Mutations in a minibinder against 7-alpha-hydroxysteroid dehydrogenase

The target is 7-alpha-hydroxysteroid dehydrogenase from Escherichia coli.

Target sequence: MFNSDNLRLDGKCAIITGAGAGIGKEIAITFATAGASVVVSDINADAANHVVDEIQQLGGQAFACRCDITSEQELSALADFAVSKLGKVDILVNNAGGGGPKPFDMPMARFSPCL

Starting binder sequence: MKLKLEVRLFDEDGPEPDQTHYVDVYLAPDVEEPVAEDGEGWLRRRVPFEGKRKRMPVRFVPDNN

Predicted complex (target, then binder):
């Protein structure tokens, strides 16, 4: 994967929420082309899958996970999915707009290496 | 640790951004800050966004809460 930018994310594992379209999609692609492994999370599963396909066509590593960020149960499942697929989570990009503090309050302890 | 991700969108040859977005970012407790202070971060060129080609600089910035 060729990138003329100064900064690499090699060995980093990230979750991006709201990553099925728009700014979230472009962040996910940017991170993947910088060397990160990414979980593309969106409430629209088809949109997330299409972004993963695009990342994979660019030679990146990505996995899709549907998640409604207003559901604590689905947020917990997203964290478990990410650890299962990536081995760890280093970065959470909280792009999905819920308008509340819940995405800000999700404890990063679920992403720490309990592996 | 909480930061922001700054995403700016420029028309391909434009001198000024037409959009700037800030997105919350959290780092795991055992992860050192991934952004070095050696540049402006990542620049993607010819990004297909809203039916146009954009330049999209992306960087981590402090959360000044």
């Amino acid at each position: 994967m060729f990138n003329s930018d100064n900064l690499r994310l090699d060995g980093k594992c990230a979750i991006i929420t709201g990553a099925g379209a728009g700014i979230g999609k472009e962040i996910a692609i940017t991170f993947a082309t910088a060397g990160a492994s990414v979980v593309v999370s969106d409430i629209n599963a088809d949109a997330a899958n299409h972004v993963v396909d695009e990342i994979q066509q660019l030679g990146g590593q990505a996995f899709a996970c549907r998640c409604d960020i207003t559901s604590e149960q689905e947020l917990s499942a997203l964290a478990d999915f990410a650890v299962s697929k990536l081995g760890k989570v280093d970065i959470l990009v909280n792009n999905a707009g819920g308008g509340g503090p819940k995405p800000f309050d999700m404890p990063m302890a679920r992403f720490s290496p309990c592996l | 640790m909480k930061l922001k991700l700054e995403v700016r969108l420029f028309d391909e040859d434009g001198p000024e951004p037409d959009q700037t977005h800030y997105v919350d970012v959290y780092l795991a407790p055992d992860v050192e800050e991934p952004v070095a202070e050696d540049g402006e971060g990542w620049l993607r060129r010819r990004v297909p966004f809203e039916g146009k080609r954009k330049r999209m600089p992306v960087r981590f910035v402090p959360d000044n809460n």

All structures and outcomes here are computed predictions, and none has been tested by experiment.

What happens when the starting binder, the first working design, has phenylalanine in place of Leu5 and glutamate in place of Asp24?

Prediction: The mutant scores far below the working design. Leu5, on the binder's first strand, originally rests against target Ile27 and Phe31, while Asp24, on the second, forms a backbone hydrogen bond with target Asn94. The mutant cannot be placed reliably on the target. Phenylalanine may be too bulky, but either mutation could be responsible.

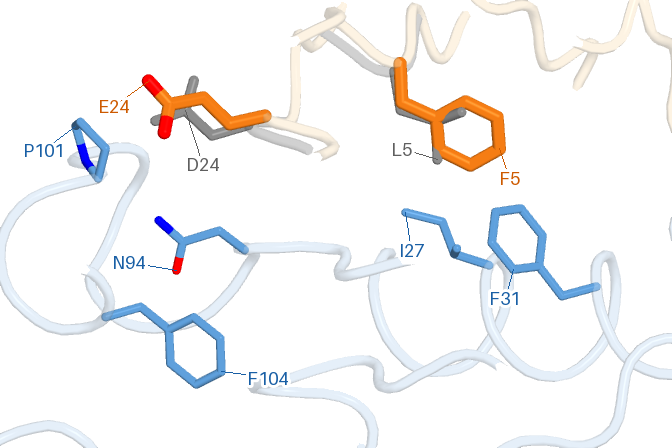
Phenylalanine in place of Leu5 and glutamate in place of Asp24 near target Ile27, Phe31 and Asn94, with old side chains gray, new ones orange and target residues blue. These views use one predicted model apiece and draw its polar contacts as dashes; the text goes by what most predictions agree on, which may be fewer bonds.

How does the binder fare with valine in place of Thr20 and proline in place of Arg46?

Prediction: It scores about the same, and neither mutation is kept. These positions, on the second and third strands, make no consistent contact with the target before or after.

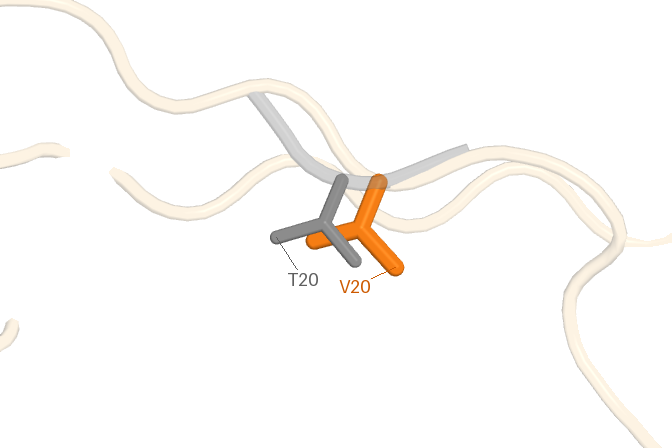
Valine in place of Thr20, with no target residue close enough to show.

What follows from phenylalanine in place of binder Tyr26 and isoleucine in place of Pro48?

Prediction: Predicted binding is essentially unchanged, so the working design stays. Phe26 keeps tyrosine's backbone hydrogen bond to target Leu92 and its contacts with Leu92, Asn94 and Met108, suggesting that the hydroxyl is dispensable. Either residue at binder position 48 only grazes target Glu26.

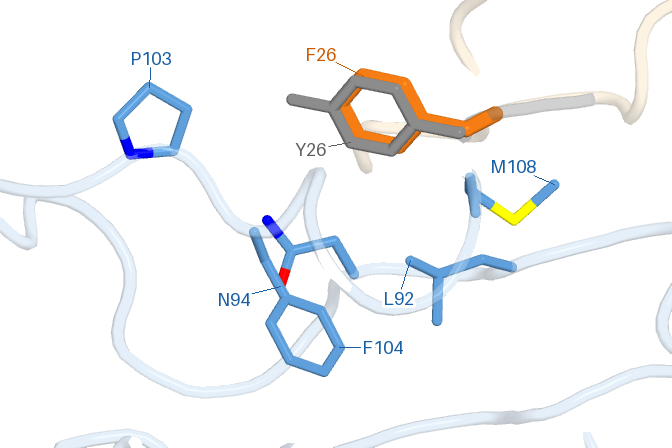
Phenylalanine in place of Tyr26, with target Leu92, Asn94 and Met108.

What does methionine in place of Leu43, on the binder's third strand, do?

Prediction: The modelled interface improves, and this mutant becomes the working design. Leu43 hardly reaches target Asp5, whereas Met43 settles against target Leu7, Leu9, Thr30, Phe31 and Ala34, the patch that binder Trp42 covers in the starting design. A flexible, unbranched side chain probably suits this largely nonpolar surface. Binder Trp42 now pairs its backbone with that of target Leu7, and binder Arg45 gains a hydrogen bond to target Thr30.

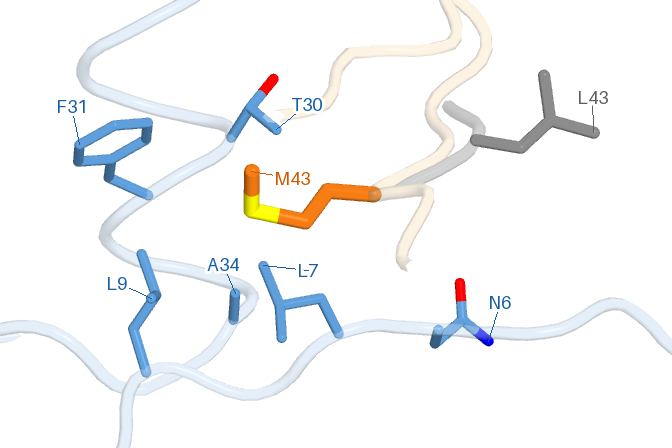
Methionine in place of Leu43, with target Leu7, Leu9, Thr30, Phe31 and Ala34, and the old binder overlaid on the new pose.

How does the binder respond to asparagine in place of His21 and glycine in place of Pro29?

Prediction: Predicted binding is weaker, and the mutant is set aside. Binder His21 lies against target Ile23, which Asn21 only brushes. In a binder loop, Pro29 rests on target Ser112, while Gly29 just skims Cys114 and Leu115. Reduced packing or a looser loop could each contribute.

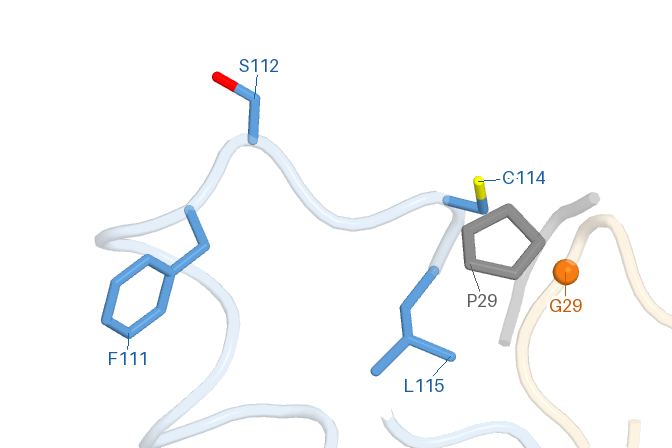
Glycine in place of Pro29, with target Ser112, Cys114 and Leu115.

What about aspartate in place of binder Glu40 together with leucine in place of Phe49?

Prediction: This is a poorer predicted binder than the working design. The acidic loop residue stays peripheral, trading a faint contact with target Asp5 for one with Asn6. On the third strand, Phe49 meets target Ile23, but Leu49 lies against Gly22 and Glu26 instead. Losing the aromatic ring is a plausible cost, though the pair does not isolate it.

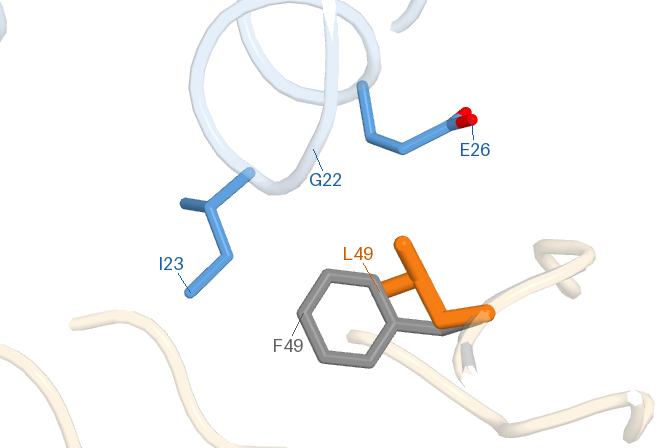
Leucine in place of Phe49, with target Gly22, Ile23 and Glu26.

What is the effect of tyrosine in place of binder Pro29?

Prediction: The modelled interface deteriorates sharply. Proline's contact with target Ser112 gives way to tyrosine's with Lys12, Asp90 and Ile91, and the binder shifts. Binder Tyr26, Val31 and Pro34 lose their packing against target Asn94, Asp90 and Leu7, respectively. The large ring seems to fit only at its neighbours' expense.

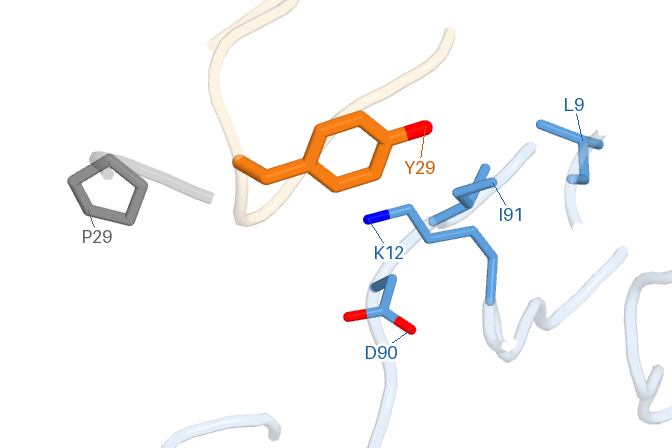
Tyrosine in place of Pro29, with target Lys12, Asp90 and Ile91, and the old binder overlaid on the new pose.

How does alanine in place of Val25, on the binder's second strand, compare?

Prediction: It scores below the working design. Valine lightly touches target Ile91, Leu92 and Val93, and alanine reaches only the last two, although binder Phe60 gains contact with target Ile91. These small changes do not clearly explain the drop.

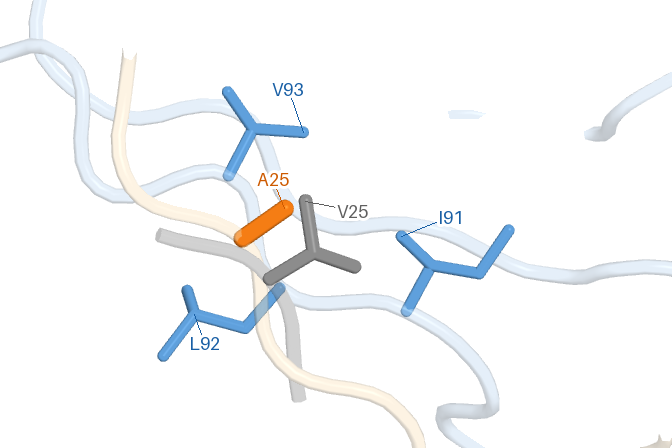
Alanine in place of Val25, with target Ile91, Leu92 and Val93.

What if alanine in place of binder Val25 comes with serine in place of Glu33?

Prediction: The mutant is about level with the working design and is not adopted. Ala25 again brushes target Leu92 and Val93, and binder loop position 33 has no lasting target contact either way. Serine appears to offset alanine's cost, but the contacts do not show how.

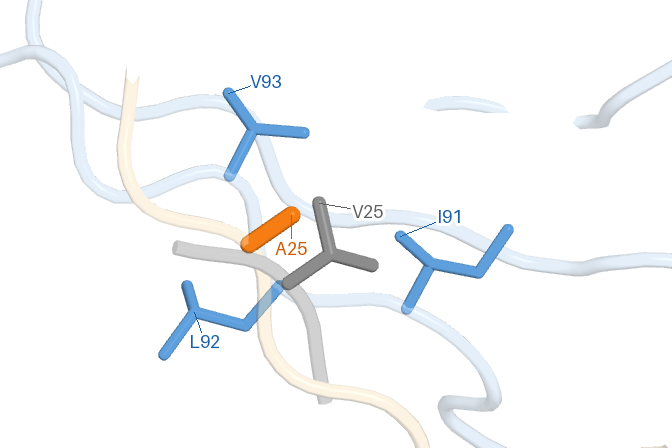
Alanine in place of Val25 in the double mutant, beside target Ile91, Leu92 and Val93.

What comes of isoleucine in place of binder Leu9 and leucine in place of Met43?

Prediction: The pair is predicted to destabilize the complex. Binder Ile9 sits more closely on target Ile23 than leucine does, but Leu43 leaves methionine's nonpolar patch and scarcely reaches target Asn3. The binder moves, and its Arg45 loses a salt bridge to target Glu26. Undoing the earlier methionine gain is the likely cause.

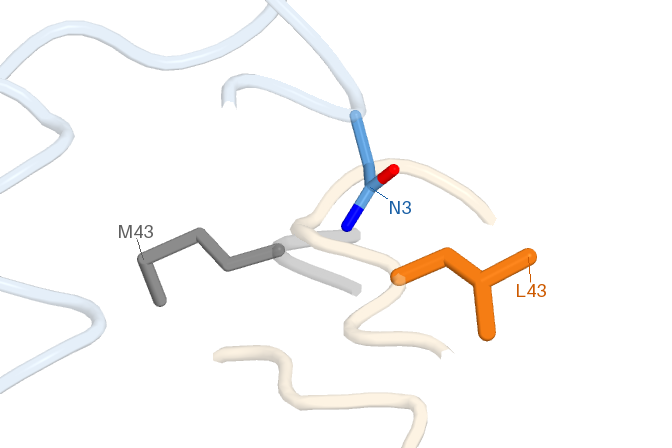
Leucine in place of Met43, with target Asn3, and the old binder overlaid on the new pose.

What does aspartate in place of binder Glu40 do alone?

Prediction: Predicted binding hardly changes, and the working design stays. Both side chains merely graze target Asp5. This points to Leu49 as the likelier liability in the earlier pairing.

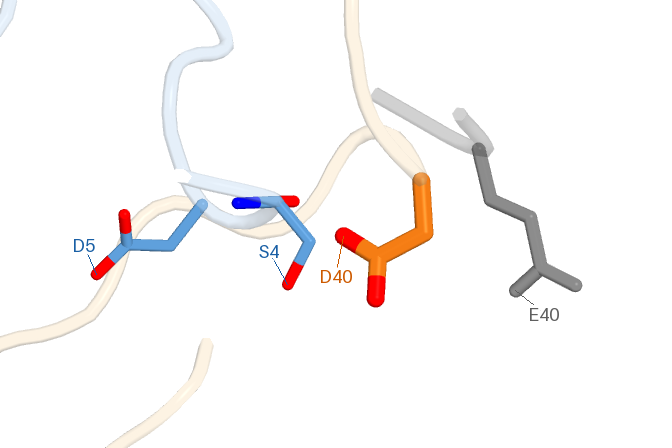
Aspartate in place of Glu40, with target Ser4 and Asp5.

How does the binder fare with valine in place of Leu5?

Prediction: Predicted binding is much weaker. Leucine spans target Ile27 and Phe31, while the shorter valine holds only Ile27, and binder Arg45 loses its hydrogen bond to target Thr30. Reaching both nonpolar residues on this target helix appears important.

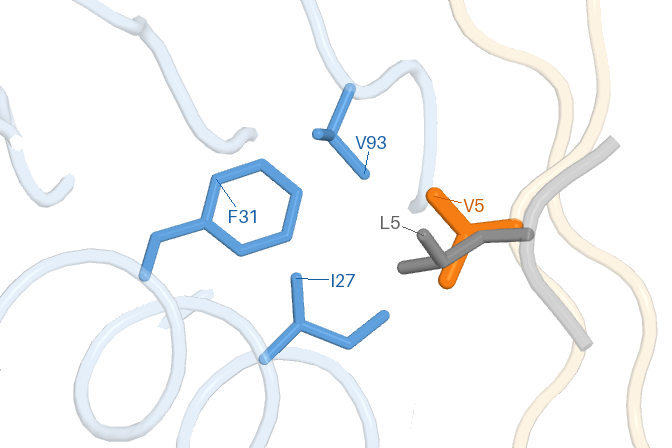
Valine in place of Leu5, with target Ile27, Phe31 and Val93.

What happens with valine in place of Ala28, in the loop after the binder's second strand?

Prediction: The mutant scores below the working design. Valine keeps alanine's packing and backbone hydrogen bond with target Asp90 and adds contacts with Val89 and Phe111. The contacts do not explain the loss, though a branched side chain might strain the loop.

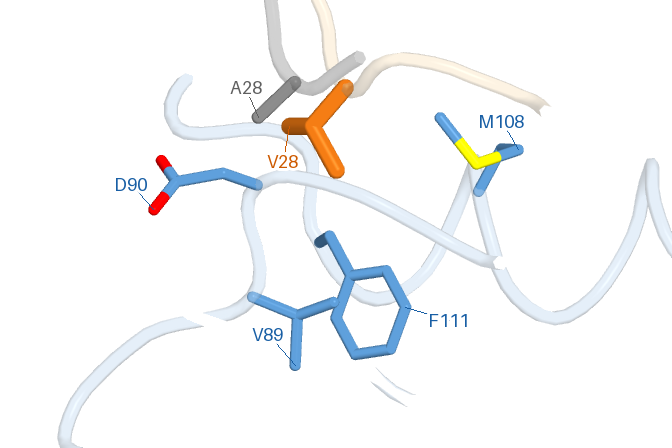
Valine in place of Ala28, with target Val89, Asp90 and Phe111.

What follows from tryptophan in place of binder Ala36 and alanine in place of Phe49?

Prediction: The modelled interface deteriorates. Ala36, in a loop, lies against target Leu7, and Phe49 against target Ile23, but neither replacement holds a steady contact. Tryptophan may not fit where alanine does, and alanine probably lacks the ring's reach.

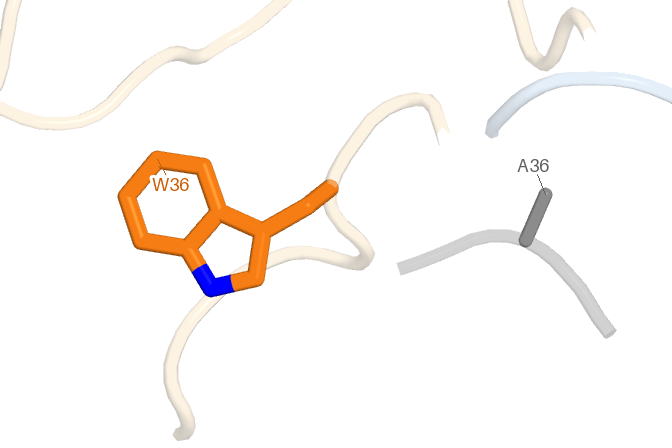
Tryptophan in place of Ala36, with the old binder overlaid on the new pose and no target residue close enough to show.

How does the binder respond to tyrosine in place of His21 and proline in place of Arg46?

Prediction: It is a poorer predicted binder. Tyr21 keeps histidine's contact with target Ile23, and position 46 stays off the interface. However, binder Tyr26 no longer packs against target Asn94, and binder Arg45 loses its hydrogen bond to target Thr30. Proline might distort the strand beside Arg45, but an earlier mutant tolerates it, so the cause is uncertain.

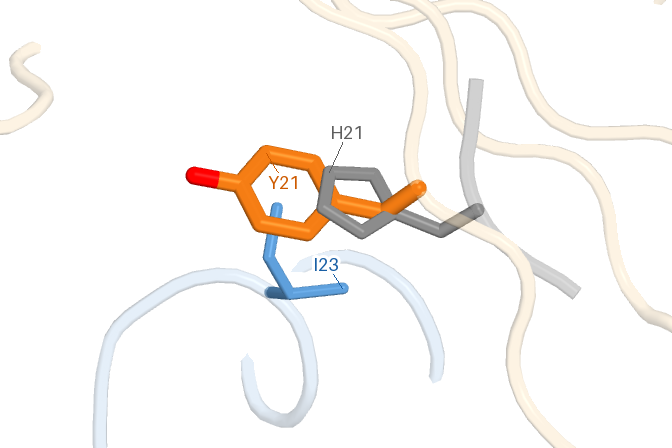
Tyrosine in place of His21, with target Ile23.

What about proline in place of binder Leu9 and leucine in place of Val47?

Prediction: These mutations are predicted to destabilize the complex. Binder Leu9 brushes target Ile23 and Val47 rests on target Glu26; both contacts vanish as the binder shifts. Proline, lacking a backbone hydrogen bond donor, may disturb the first strand, and leucine may suit the third less well than valine.

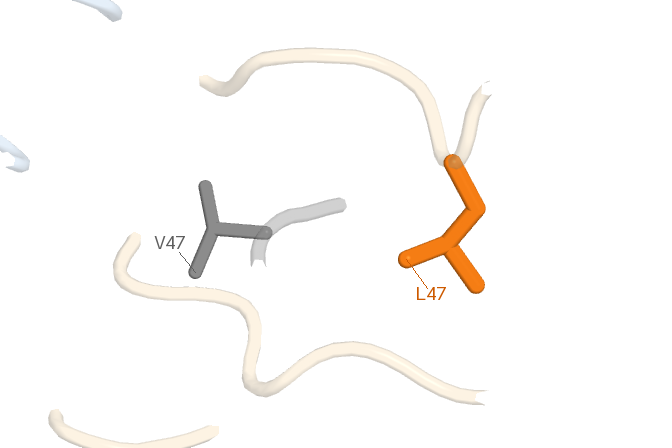
Leucine in place of Val47, with the old binder overlaid on the new pose and no target residue close enough to show.

What results from aspartate in place of binder Glu40 and asparagine in place of Pro48?

Prediction: Predicted binding is stronger, and both mutations enter the working design. Asp40 loses glutamate's faint contact with target Asp5, and Asn48, like proline, only skims target Glu26, so contacts do not explain the gain. Since Asp40 alone is neutral, Asn48 or the combination probably matters, perhaps by relaxing the third strand's backbone. Removing proline may not be enough, since the earlier mutant with Ile48 shows no gain.

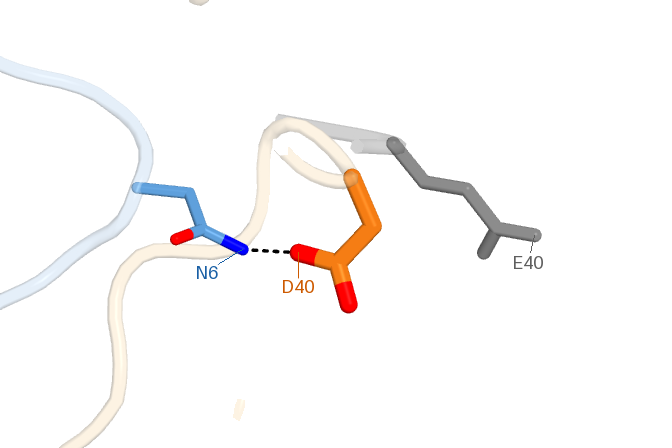
Aspartate in place of Glu40, with target Asn6.

How do leucine in place of binder Phe49 and leucine in place of Met56 compare?

Prediction: The mutant scores far below the new working design. Phe49 covers target Gly22 and Ile23, whereas Leu49 only grazes target Glu26. On the fourth strand, Leu56 retains methionine's contact with target Glu26. The lost ring is again the likelier cause, though it is not isolated.

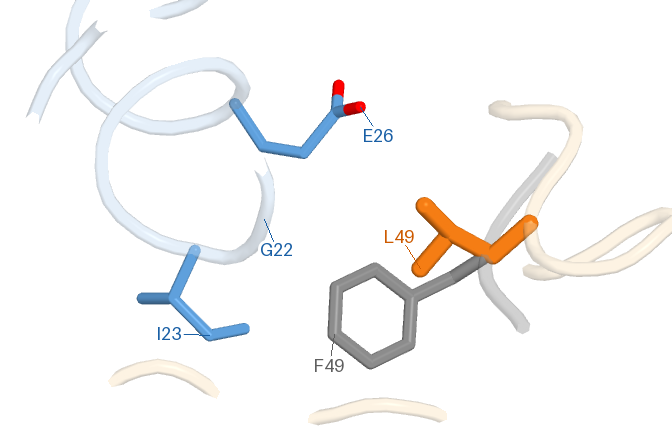
Leucine in place of Phe49, beside target Gly22, Ile23 and Glu26.

What does alanine in place of Gly41, in a binder loop, do?

Prediction: Predicted binding is weaker. Alanine presses against target Leu7, which glycine hardly reaches, but binder Pro34 loses contact with target Leu9, and binder Asp30 approaches the like-charged target Asp90. The loop may need glycine's flexibility.

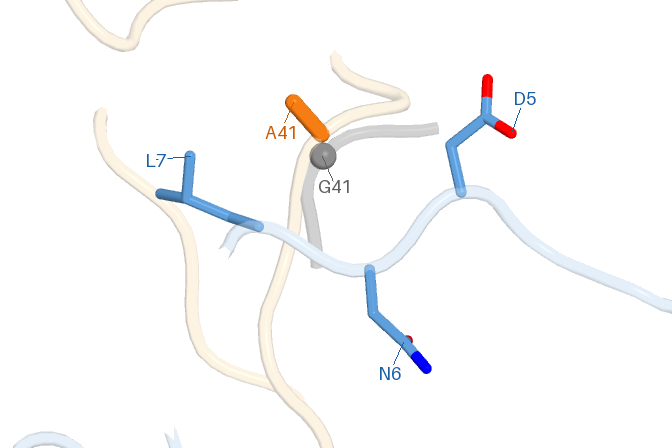
Alanine in place of Gly41, with target Asp5, Asn6 and Leu7.

The best design overall carries methionine in place of Leu43, aspartate in place of Glu40 and asparagine in place of Pro48. It scores far above the start, and its interface is modelled with confidence.

Final binder sequence: MKLKLEVRLFDEDGPEPDQTHYVDVYLAPDVEEPVAEDGDGWMRRRVNFEGKRKRMPVRFVPDNN

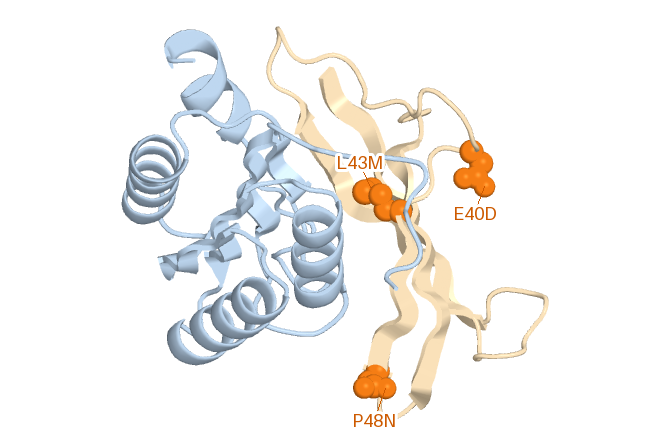
The final complex, with the target pale blue, the binder pale orange and side chains that differ from the start as orange spheres.

The predictions favor a binder that pairs its backbone at positions 24, 26 and 28 with target Asn94, Leu92 and Asp90, with either tyrosine or phenylalanine at 26. Nonpolar side chains carry much of the rest: leucine at 5 for target Ile27 and Phe31, methionine at 43 for the patch around target Leu7 and Phe31, and probably phenylalanine at 49 for target Gly22 and Ile23. Binder Arg45 adds a salt bridge to target Glu26 and a hydrogen bond to Thr30.

The predictions also favor Asp40 together with Asn48 in the binder, and keeping its Ala28, Pro29 and Gly41. They disfavor shortening Leu5, giving up Met43 or Phe49, and enlarging those three loop residues, even when the larger side chain touches more of the target.